# Nanobody mutations against archaeal small ribosomal subunit protein uS9

Target sequence: MSQTLSDKIKIVVSSGKRKTSIARAVIKPGIGRVWINNVPVEFIQFELAKMKILEPLLLIGDLAKTVDIRVNVHGGGYMSQAEAVRIAIARGLVEFFNSDEVKSLFKEYDRHMLSGDPRQTEPKKWGRYSARRRWQKSYR

Starting nanobody, numbered sequentially along the chain: EVQLVESGGGLVQAGGSLRLSCVASGIDAWTDPGAWYRQPPGNERDWVATIADGRIWYADSVKGRFTVSRDNAKNTLYLQMNSLEPEDTATYYCWDSEYEIWGQGTLVTVSS

Modelled complex:
Amino acid sequence: MSQTLSDKIKIVVSSGKRKTSIARAVIKPGIGRVWINNVPVEFIQFELAKMKILEPLLLIGDLAKTVDIRVNVHGGGYMSQAEAVRIAIARGLVEFFNSDEVKSLFKEYDRHMLSGDPRQTEPKKWGRYSARRRWQKSYR
Amino acid sequence: EVQLVESGGGLVQAGGSLRLSCVASGIDAWTDPGAWYRQPPGNERDWVATIADGRIWYADSVKGRFTVSRDNAKNTLYLQMNSLEPEDTATYYCWDSEYEIWGQGTLVTVSS
């Protein structure tokens, strides 16, 4: 019976990582509500982080009003968490809609929006570890 | 009370066409995003297309073959399905985002 199968609505689980921040998003049909660690995104206090998180939603416009998104994120600071969340959301939206148009919008906006490709994102490169001295020099 | 009722499903041969309708009742004007989903037998309900504020988005699997339109005078969302393939066999559902409601579904069977 087709109505008893309505419980099999597509749900997408995606992940994003930035530095030590790890985000996992769950996307399903909805009305455009977004929660980060159980807090509605509109209540996020740090505006820079909030805007970063909203970027993929703003890029697809009213299409975002057709899904609900729940993200759990841990580790790192506010901005690295926001970037991990942005990656998880963007990857999840591409998978949910299965749309090259959506994917292209994200890639054209920021090449790092979908940076969670299959390989590990942990840094293995040596070239940035003198960055602590550079970072401290720019810090007054 | 808001309700969505789909119609127009049936049996069609591969290469054929069908037009599905989704009539909304209990709303003044259907301007909020509307969407079509489909659920193949034994599979999950998956997104097909959305019309939102003058833009129309399609899943890659149906792009070029399916067209969404809306008739505000009749509060009706349409899905024109052309070049149907057996893989398009599914129960088709319409979805309204503001009220979070589904229609009852209309079965489309595409035979070879």

All structures and binding effects described here are computed predictions, not laboratory measurements.

## Met50, Ile98 and Tyr100

How do methionine in place of the nanobody's Thr50, isoleucine in place of Glu98 and tyrosine in place of Glu100 rate: affinity-enhancing, affinity-reducing or affinity-neutral?

Prediction: Strongly affinity-reducing. In the starting parent, Thr50 rests against target Leu63, Glu100 lies against target Ile31, and Glu98 grazes that isoleucine. The mutant cannot be placed reliably, and no single mutation can be blamed.

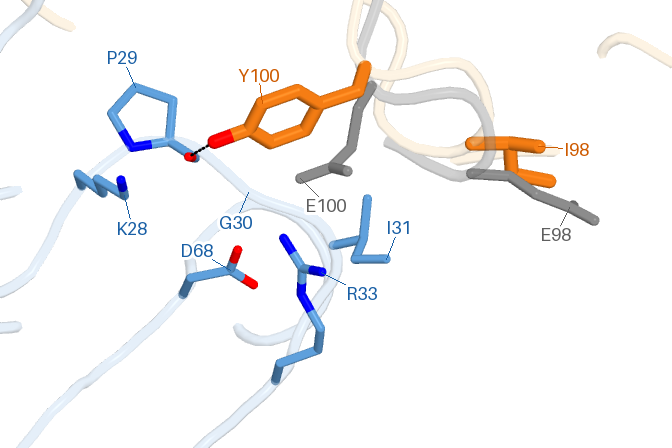
Tyr100 and Ile98 (orange) replace glutamates (gray) near target Pro29, Ile31, Arg33 and Asp68 (blue). Here and below, any dashes link polar atoms that lie close in one sampled model; the text counts only contacts that most of the models share.

## Ser53, Thr97 and Phe100

Is binding compromised by serine in place of Asp53, threonine in place of Ser97 and phenylalanine in place of Glu100?

Prediction: Yes, binding is compromised. The parent's Asp53 and Glu100 sit near like charges, target Asp62 and Asp68, while its Ser97 meets target Thr66. Removing the acids might ease repulsion, yet this combination has no dependable bound structure.

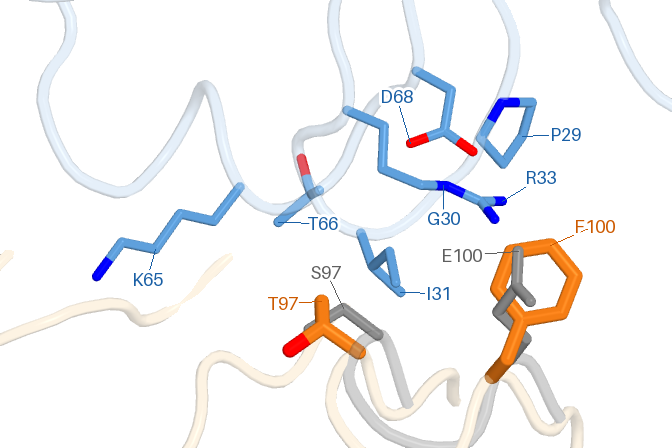
Phe100 and Thr97 replace glutamate and serine near target Ile31, Thr66 and Asp68.

## Thr28 and Asp29

Do threonine in place of Asp28 and aspartate in place of Ala29 impair binding?

Prediction: No, they improve it, and this mutant becomes the parent. Neither CDR1 position touches the target consistently before or after, so the contacts do not explain the gain.

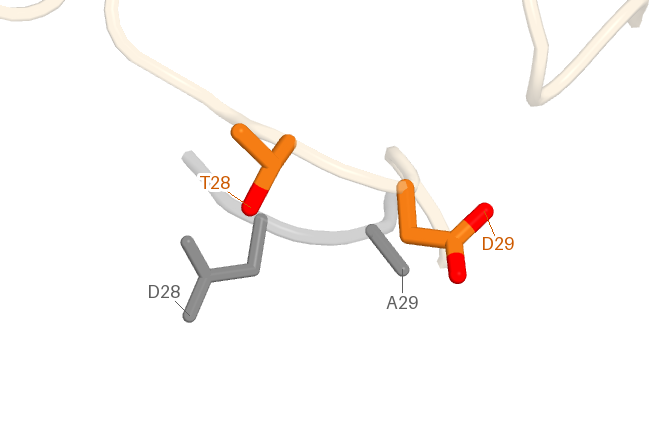
Thr28 and Asp29 replace aspartate and alanine, with no target residue close enough to show.

## His55

Is histidine in place of Arg55 affinity-enhancing, affinity-reducing or affinity-neutral?

Prediction: Affinity-enhancing, and the mutation is carried forward. This CDR2 position trades a salt bridge with target Glu101 for a hydrogen bond to it, while binder Pro33 gains contact with target Thr66. The shorter side chain may let the loops settle better.

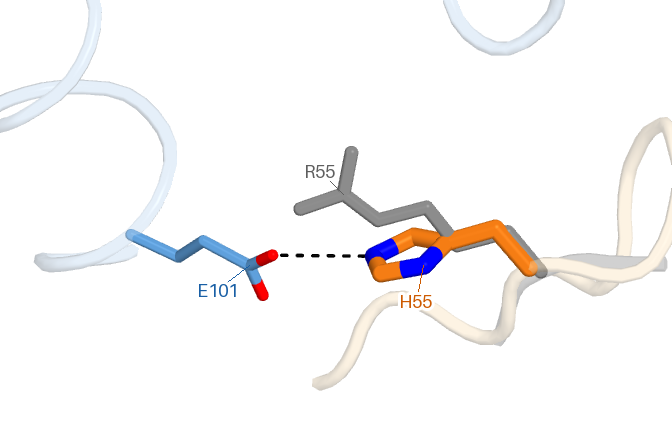
His55 replaces arginine beside target Glu101.

## Val97

Does valine in place of Ser97 compromise binding?

Prediction: Yes, severely. Ser97, in CDR3, lies against target Thr66, whereas the mutant finds no convincing placement. Valine adds branching and removes a hydroxyl, either of which could disturb the fit.

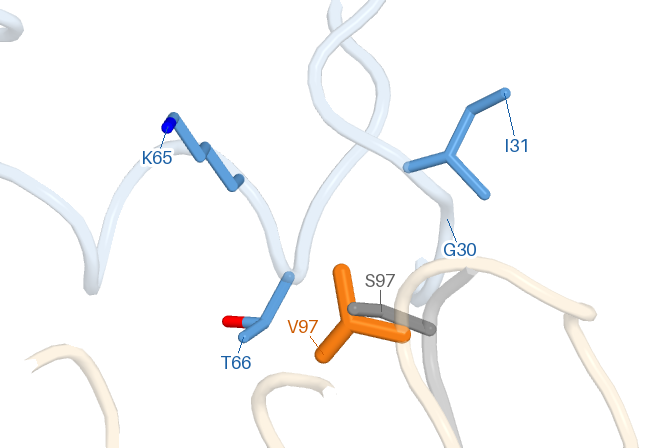
Val97 replaces serine, overlaid on the parent's pose near target Ile31 and Thr66.

## Met57, Arg97 and Gln100

Do methionine in place of Trp57, arginine in place of Ser97 and glutamine in place of Glu100 impair binding?

Prediction: Yes, binding is greatly impaired. The parent's Trp57 covers target Ile60, Leu63, Glu101, Val102 and Leu105, its Ser97 meets target Thr66, and its Glu100 forms a salt bridge with target Arg33. Losing the broad ring or the charge pair could be costly, but the mutant's position is too uncertain to tell.

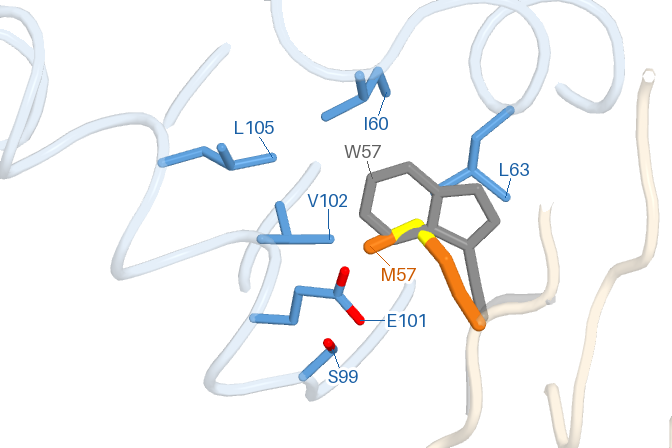
Met57 replaces tryptophan, overlaid on the parent's pose near target Ile60, Leu63, Val102 and Leu105.

## Gln59 and Trp97

Do glutamine in place of Ala59 and tryptophan in place of Ser97 enhance affinity, reduce it or leave it unchanged?

Prediction: They reduce it sharply. Gln59 makes fuller contact with target Asn98, but Trp97 gives up target Thr66 and only brushes Ile31 and Lys65. Binder Pro33 reaches target Lys65, while binder Trp95 loses target Pro29, suggesting that the bulky new ring displaces CDR3.

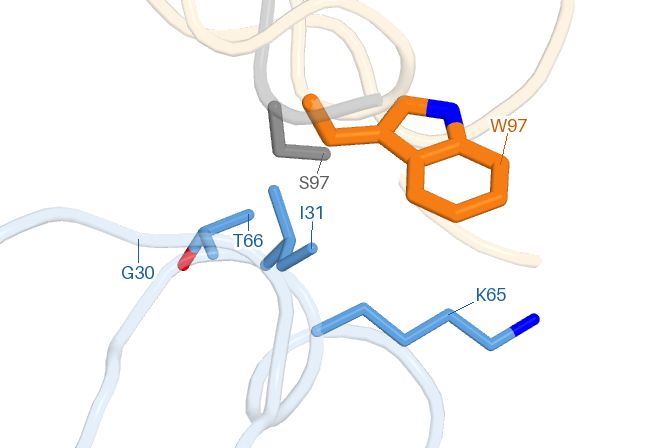
Trp97 replaces serine near target Ile31, Lys65 and Thr66.

## Arg55, Lys58 and Arg98

Is binding compromised by arginine in place of His55, lysine in place of Tyr58 and arginine in place of Glu98?

Prediction: It isn't; it is strengthened, and all three mutations enter the parent. Arg55 restores the salt bridge with target Glu101. Lys58 skims target Ser99 as tyrosine does, Arg98 has no lasting contact, and binder Ser97 leaves target Thr66 and now rests on Ile31. Added positive charge may suit the nearby target acids, but since histidine wins the earlier direct comparison, Arg55 cannot simply take the credit.

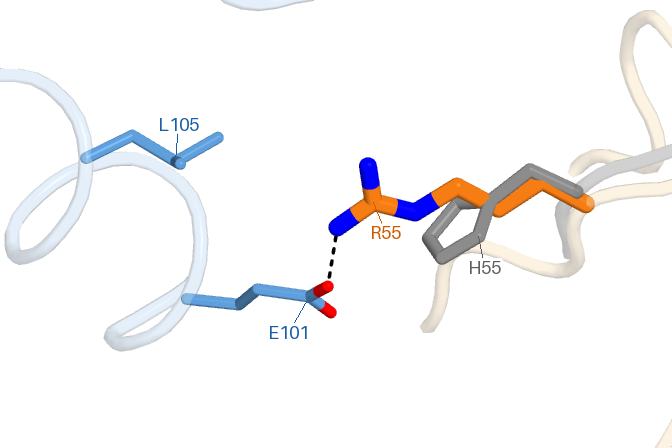
Arg55 replaces histidine near target Glu101 and Leu105.

## Glu53 and Val97

Do glutamate in place of Asp53 and valine in place of Ser97 impair binding?

Prediction: Yes, binding is impaired. Glu53 keeps a negative charge against target Asp62. Val97 extends beyond target Ile31 to Lys65 and Thr66, but binder Pro33 loses its hold on that threonine, so the new packing may come at a neighbour's expense.

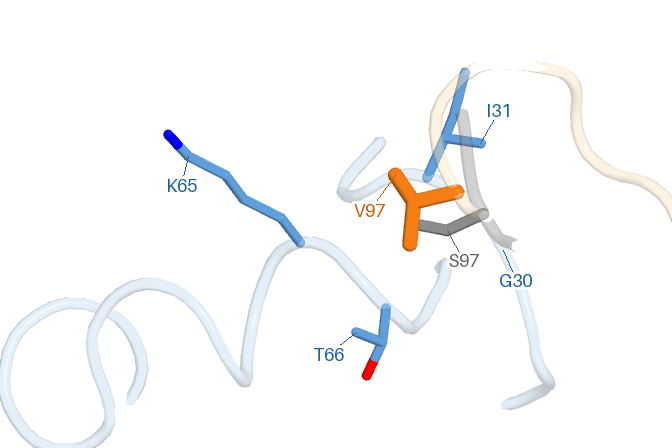
Val97 replaces serine near target Ile31, Lys65 and Thr66.

## Glu53 and Tyr55

Are glutamate in place of Asp53 and tyrosine in place of Arg55 together affinity-enhancing, affinity-reducing or affinity-neutral?

Prediction: Strongly affinity-reducing. Glu53 stops packing against target Asp62 but remains near its charge. Tyr55 touches and hydrogen-bonds to target Glu101, replacing the salt bridge. Keeping a repulsion while surrendering an attraction may hurt, although His55 shows that the bridge is not always needed.

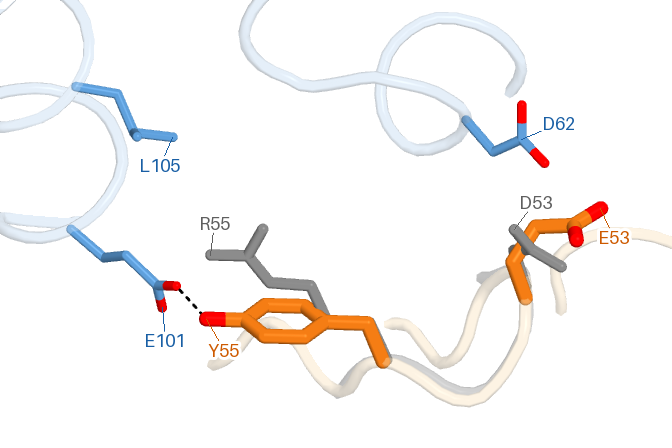
Glu53 and Tyr55 replace aspartate and arginine near target Asp62, Glu101 and Leu105.

## Asp97

Does aspartate in place of Ser97 compromise binding?

Prediction: Yes, badly. Ser97 sits against target Ile31, and with aspartate no trustworthy complex emerges. A plausible cause is the cost of stripping water from a charged group beside a hydrophobic side chain.

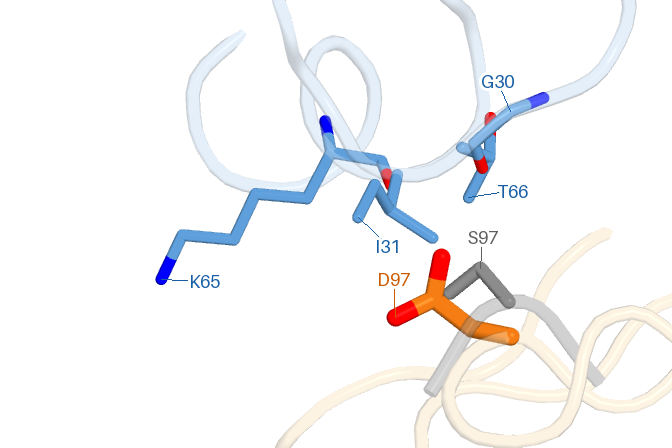
Asp97 replaces serine near target Gly30, Ile31 and Thr66.

## Val97 in the current parent

Does valine in place of Ser97, on its own, impair this parent's binding?

Prediction: Yes, binding is impaired. Val97 keeps the contact with target Ile31 and adds Thr66, so lost packing does not explain the result. Serine's small size or hydroxyl may matter more than extra contact.

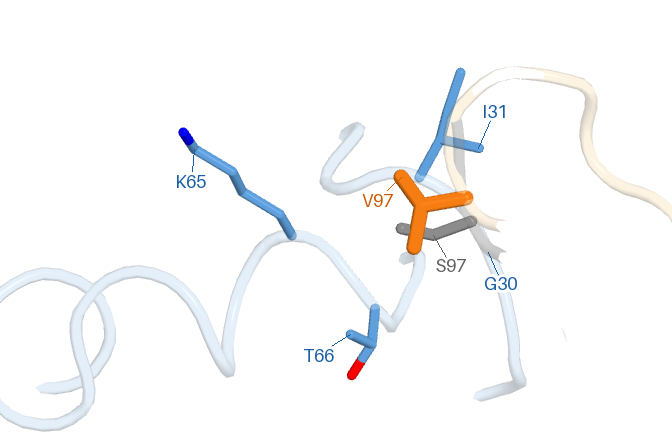
Val97 replaces serine beside target Ile31 and Thr66.

## Glu53, Lys54 and Val97

How do glutamate in place of Asp53, lysine in place of Gly54 and valine in place of Ser97 affect affinity?

Prediction: They reduce it. Glu53 only grazes target Asp62, and Lys54 finds no stable partner. Val97 meets target Ile31, Lys65 and Thr66, and binder Trp47 gains target Leu63, but binder Pro33 again loses target Thr66. Adding lysine does not rescue the Glu53 and Val97 pair.

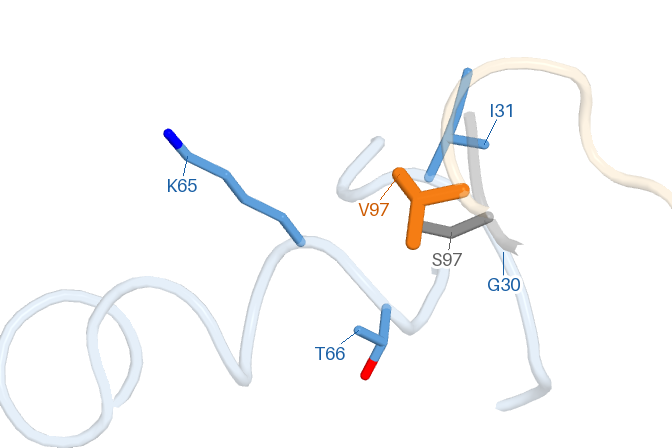
Val97 replaces serine near target Gly30, Ile31, Lys65 and Thr66.

## Val50

Does valine in place of Thr50 compromise binding?

Prediction: Yes, severely. Val50 keeps the contact with target Leu63 and adds Thr66, so the contacts offer no clear cause. The two side chains have nearly the same shape, which suggests a role for threonine's hydroxyl, perhaps in supporting CDR2.

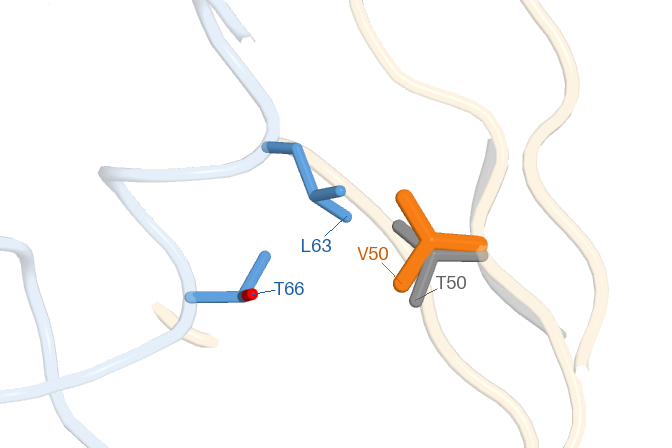
Val50 replaces threonine beside target Leu63 and Thr66.

## Gly52, Glu53 and Val97

Do glycine in place of Ala52, glutamate in place of Asp53 and valine in place of Ser97 impair binding?

Prediction: No; binding is about the same, and the parent is retained. Gly52 has less contact with target Asp62, while Glu53 makes a backbone hydrogen bond to it. Position 97 shifts from target Ile31 to Thr66. Binder Pro33 gains target Asp62 and Lys65, and binder Trp47 gains target Leu63, though binder Trp95 loses target Pro29. Glu53 and Val97 fare worse without Gly52, so glycine appears to offset their cost, perhaps by letting CDR2 adjust.

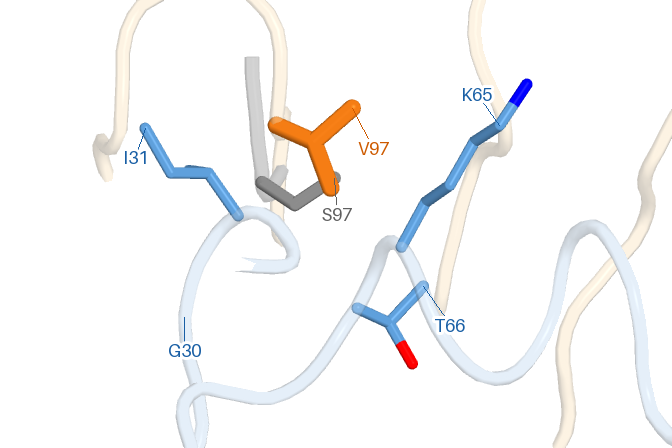
Val97 replaces serine alongside target Ile31, Lys65 and Thr66.

## Arg97

Is arginine in place of Ser97 affinity-enhancing, affinity-reducing or affinity-neutral?

Prediction: Affinity-reducing. Where serine simply touches target Ile31, arginine lies against both Ile31 and Lys65 and hydrogen-bonds to their backbones. Those bonds may not repay the cost of confining a long, charged side chain.

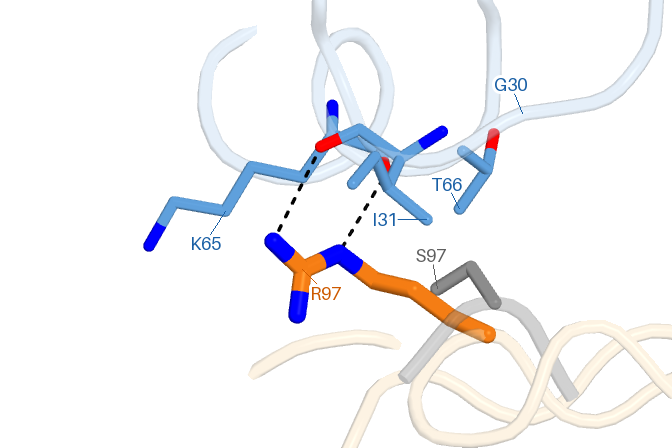
Arg97 replaces serine near target Ile31 and Lys65.

## Asn55, Arg57 and Leu95

Is binding compromised by asparagine in place of Arg55, arginine in place of Trp57 and leucine in place of Trp95?

Prediction: Yes, heavily. In the parent, Arg55 pairs with target Glu101, Trp57 covers a largely hydrophobic patch, and Trp95 lies over target Pro29 and Gly30. The mutant has no reliable bound arrangement. Losing both rings is a likely cause, though the three effects cannot be separated.

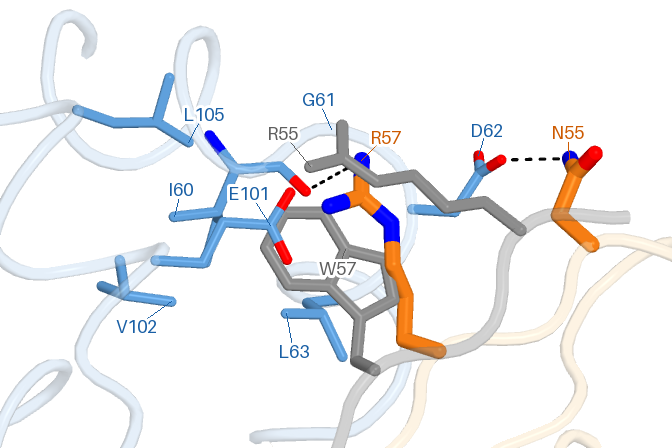
Arg57 and Asn55 replace tryptophan and arginine near target Ile60, Leu63, Glu101 and Leu105.

## Ser50, Phe57 and Arg58

Do serine in place of Thr50, phenylalanine in place of Trp57 and arginine in place of Lys58 impair binding?

Prediction: Yes, binding is greatly impaired. Ser50 scarcely reaches target Leu63, and Phe57 retains only that leucine from tryptophan's broad patch. Arg58, like lysine, just brushes target Ser99. Each mutation is conservative, but the two smaller side chains probably leave the hydrophobic surface poorly covered.

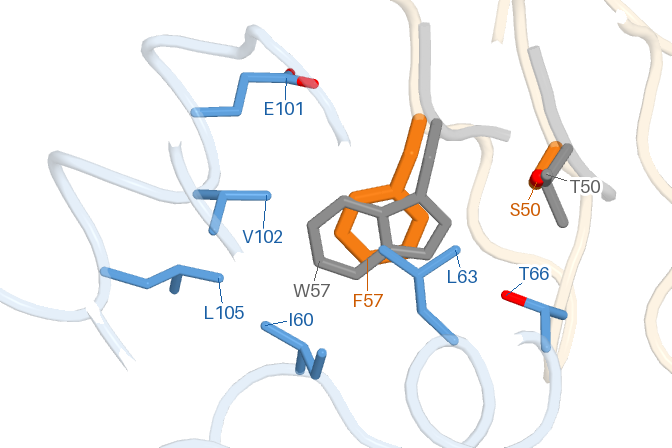
Phe57 and Ser50 replace tryptophan and threonine near target Ile60, Leu63, Val102 and Leu105.

## What does this target want from a binder?

The best design is the parent formed by the Arg55, Lys58 and Arg98 mutant, and it is predicted to bind far better than the start. Its net changes are Thr28, Asp29, Lys58 and Arg98, since position 55 returns to arginine.

Final sequence: EVQLVESGGGLVQAGGSLRLSCVASGITDWTDPGAWYRQPPGNERDWVATIADGRIWKADSVKGRFTVSRDNAKNTLYLQMNSLEPEDTATYYCWDSRYEIWGQGTLVTVSS

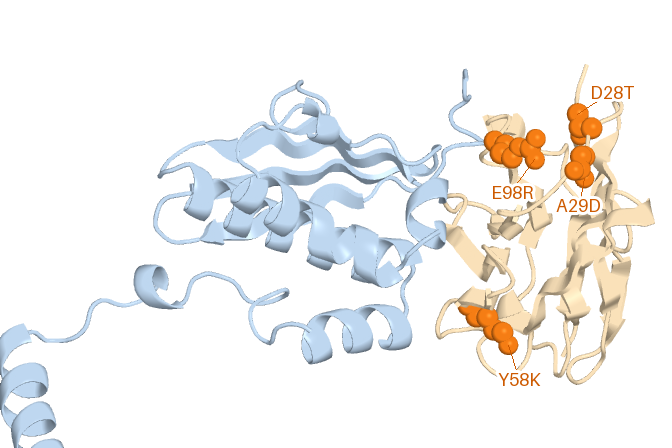
The final complex shows the target in pale blue, the binder in pale orange and side chains that differ from the start as orange spheres.

The predictions favor keeping a broad aromatic side chain, Trp57, on the target's helical patch of Ile60, Leu63, Val102 and Leu105. They also favor hydroxyl-bearing Thr50 beside target Leu63, a small, neutral Ser97 near target Ile31, and arginine or histidine at binder position 55 facing target Glu101.

The modelled interface also relies on framework residues that no mutant tests. Binder Arg45 and Asp46 form salt bridges with target Asp7 and Lys10, and the backbones of binder Arg45 and Asp60 hydrogen-bond to target loops. The rings of binder Tyr37, Trp47 and Trp102 cover target Ile9, Pro29, Phe96 and Phe97. In CDR3, Trp95 on target Pro29 and Glu100 paired with target Arg33 look worth keeping, although they change only in combinations.

The predictions disfavor shrinking Trp57, making position 50 purely hydrophobic, and adding bulk or charge at position 97, even when new contacts appear. They favor preserving this core and varying its surroundings, since all four retained mutations make little or no direct contact with the target.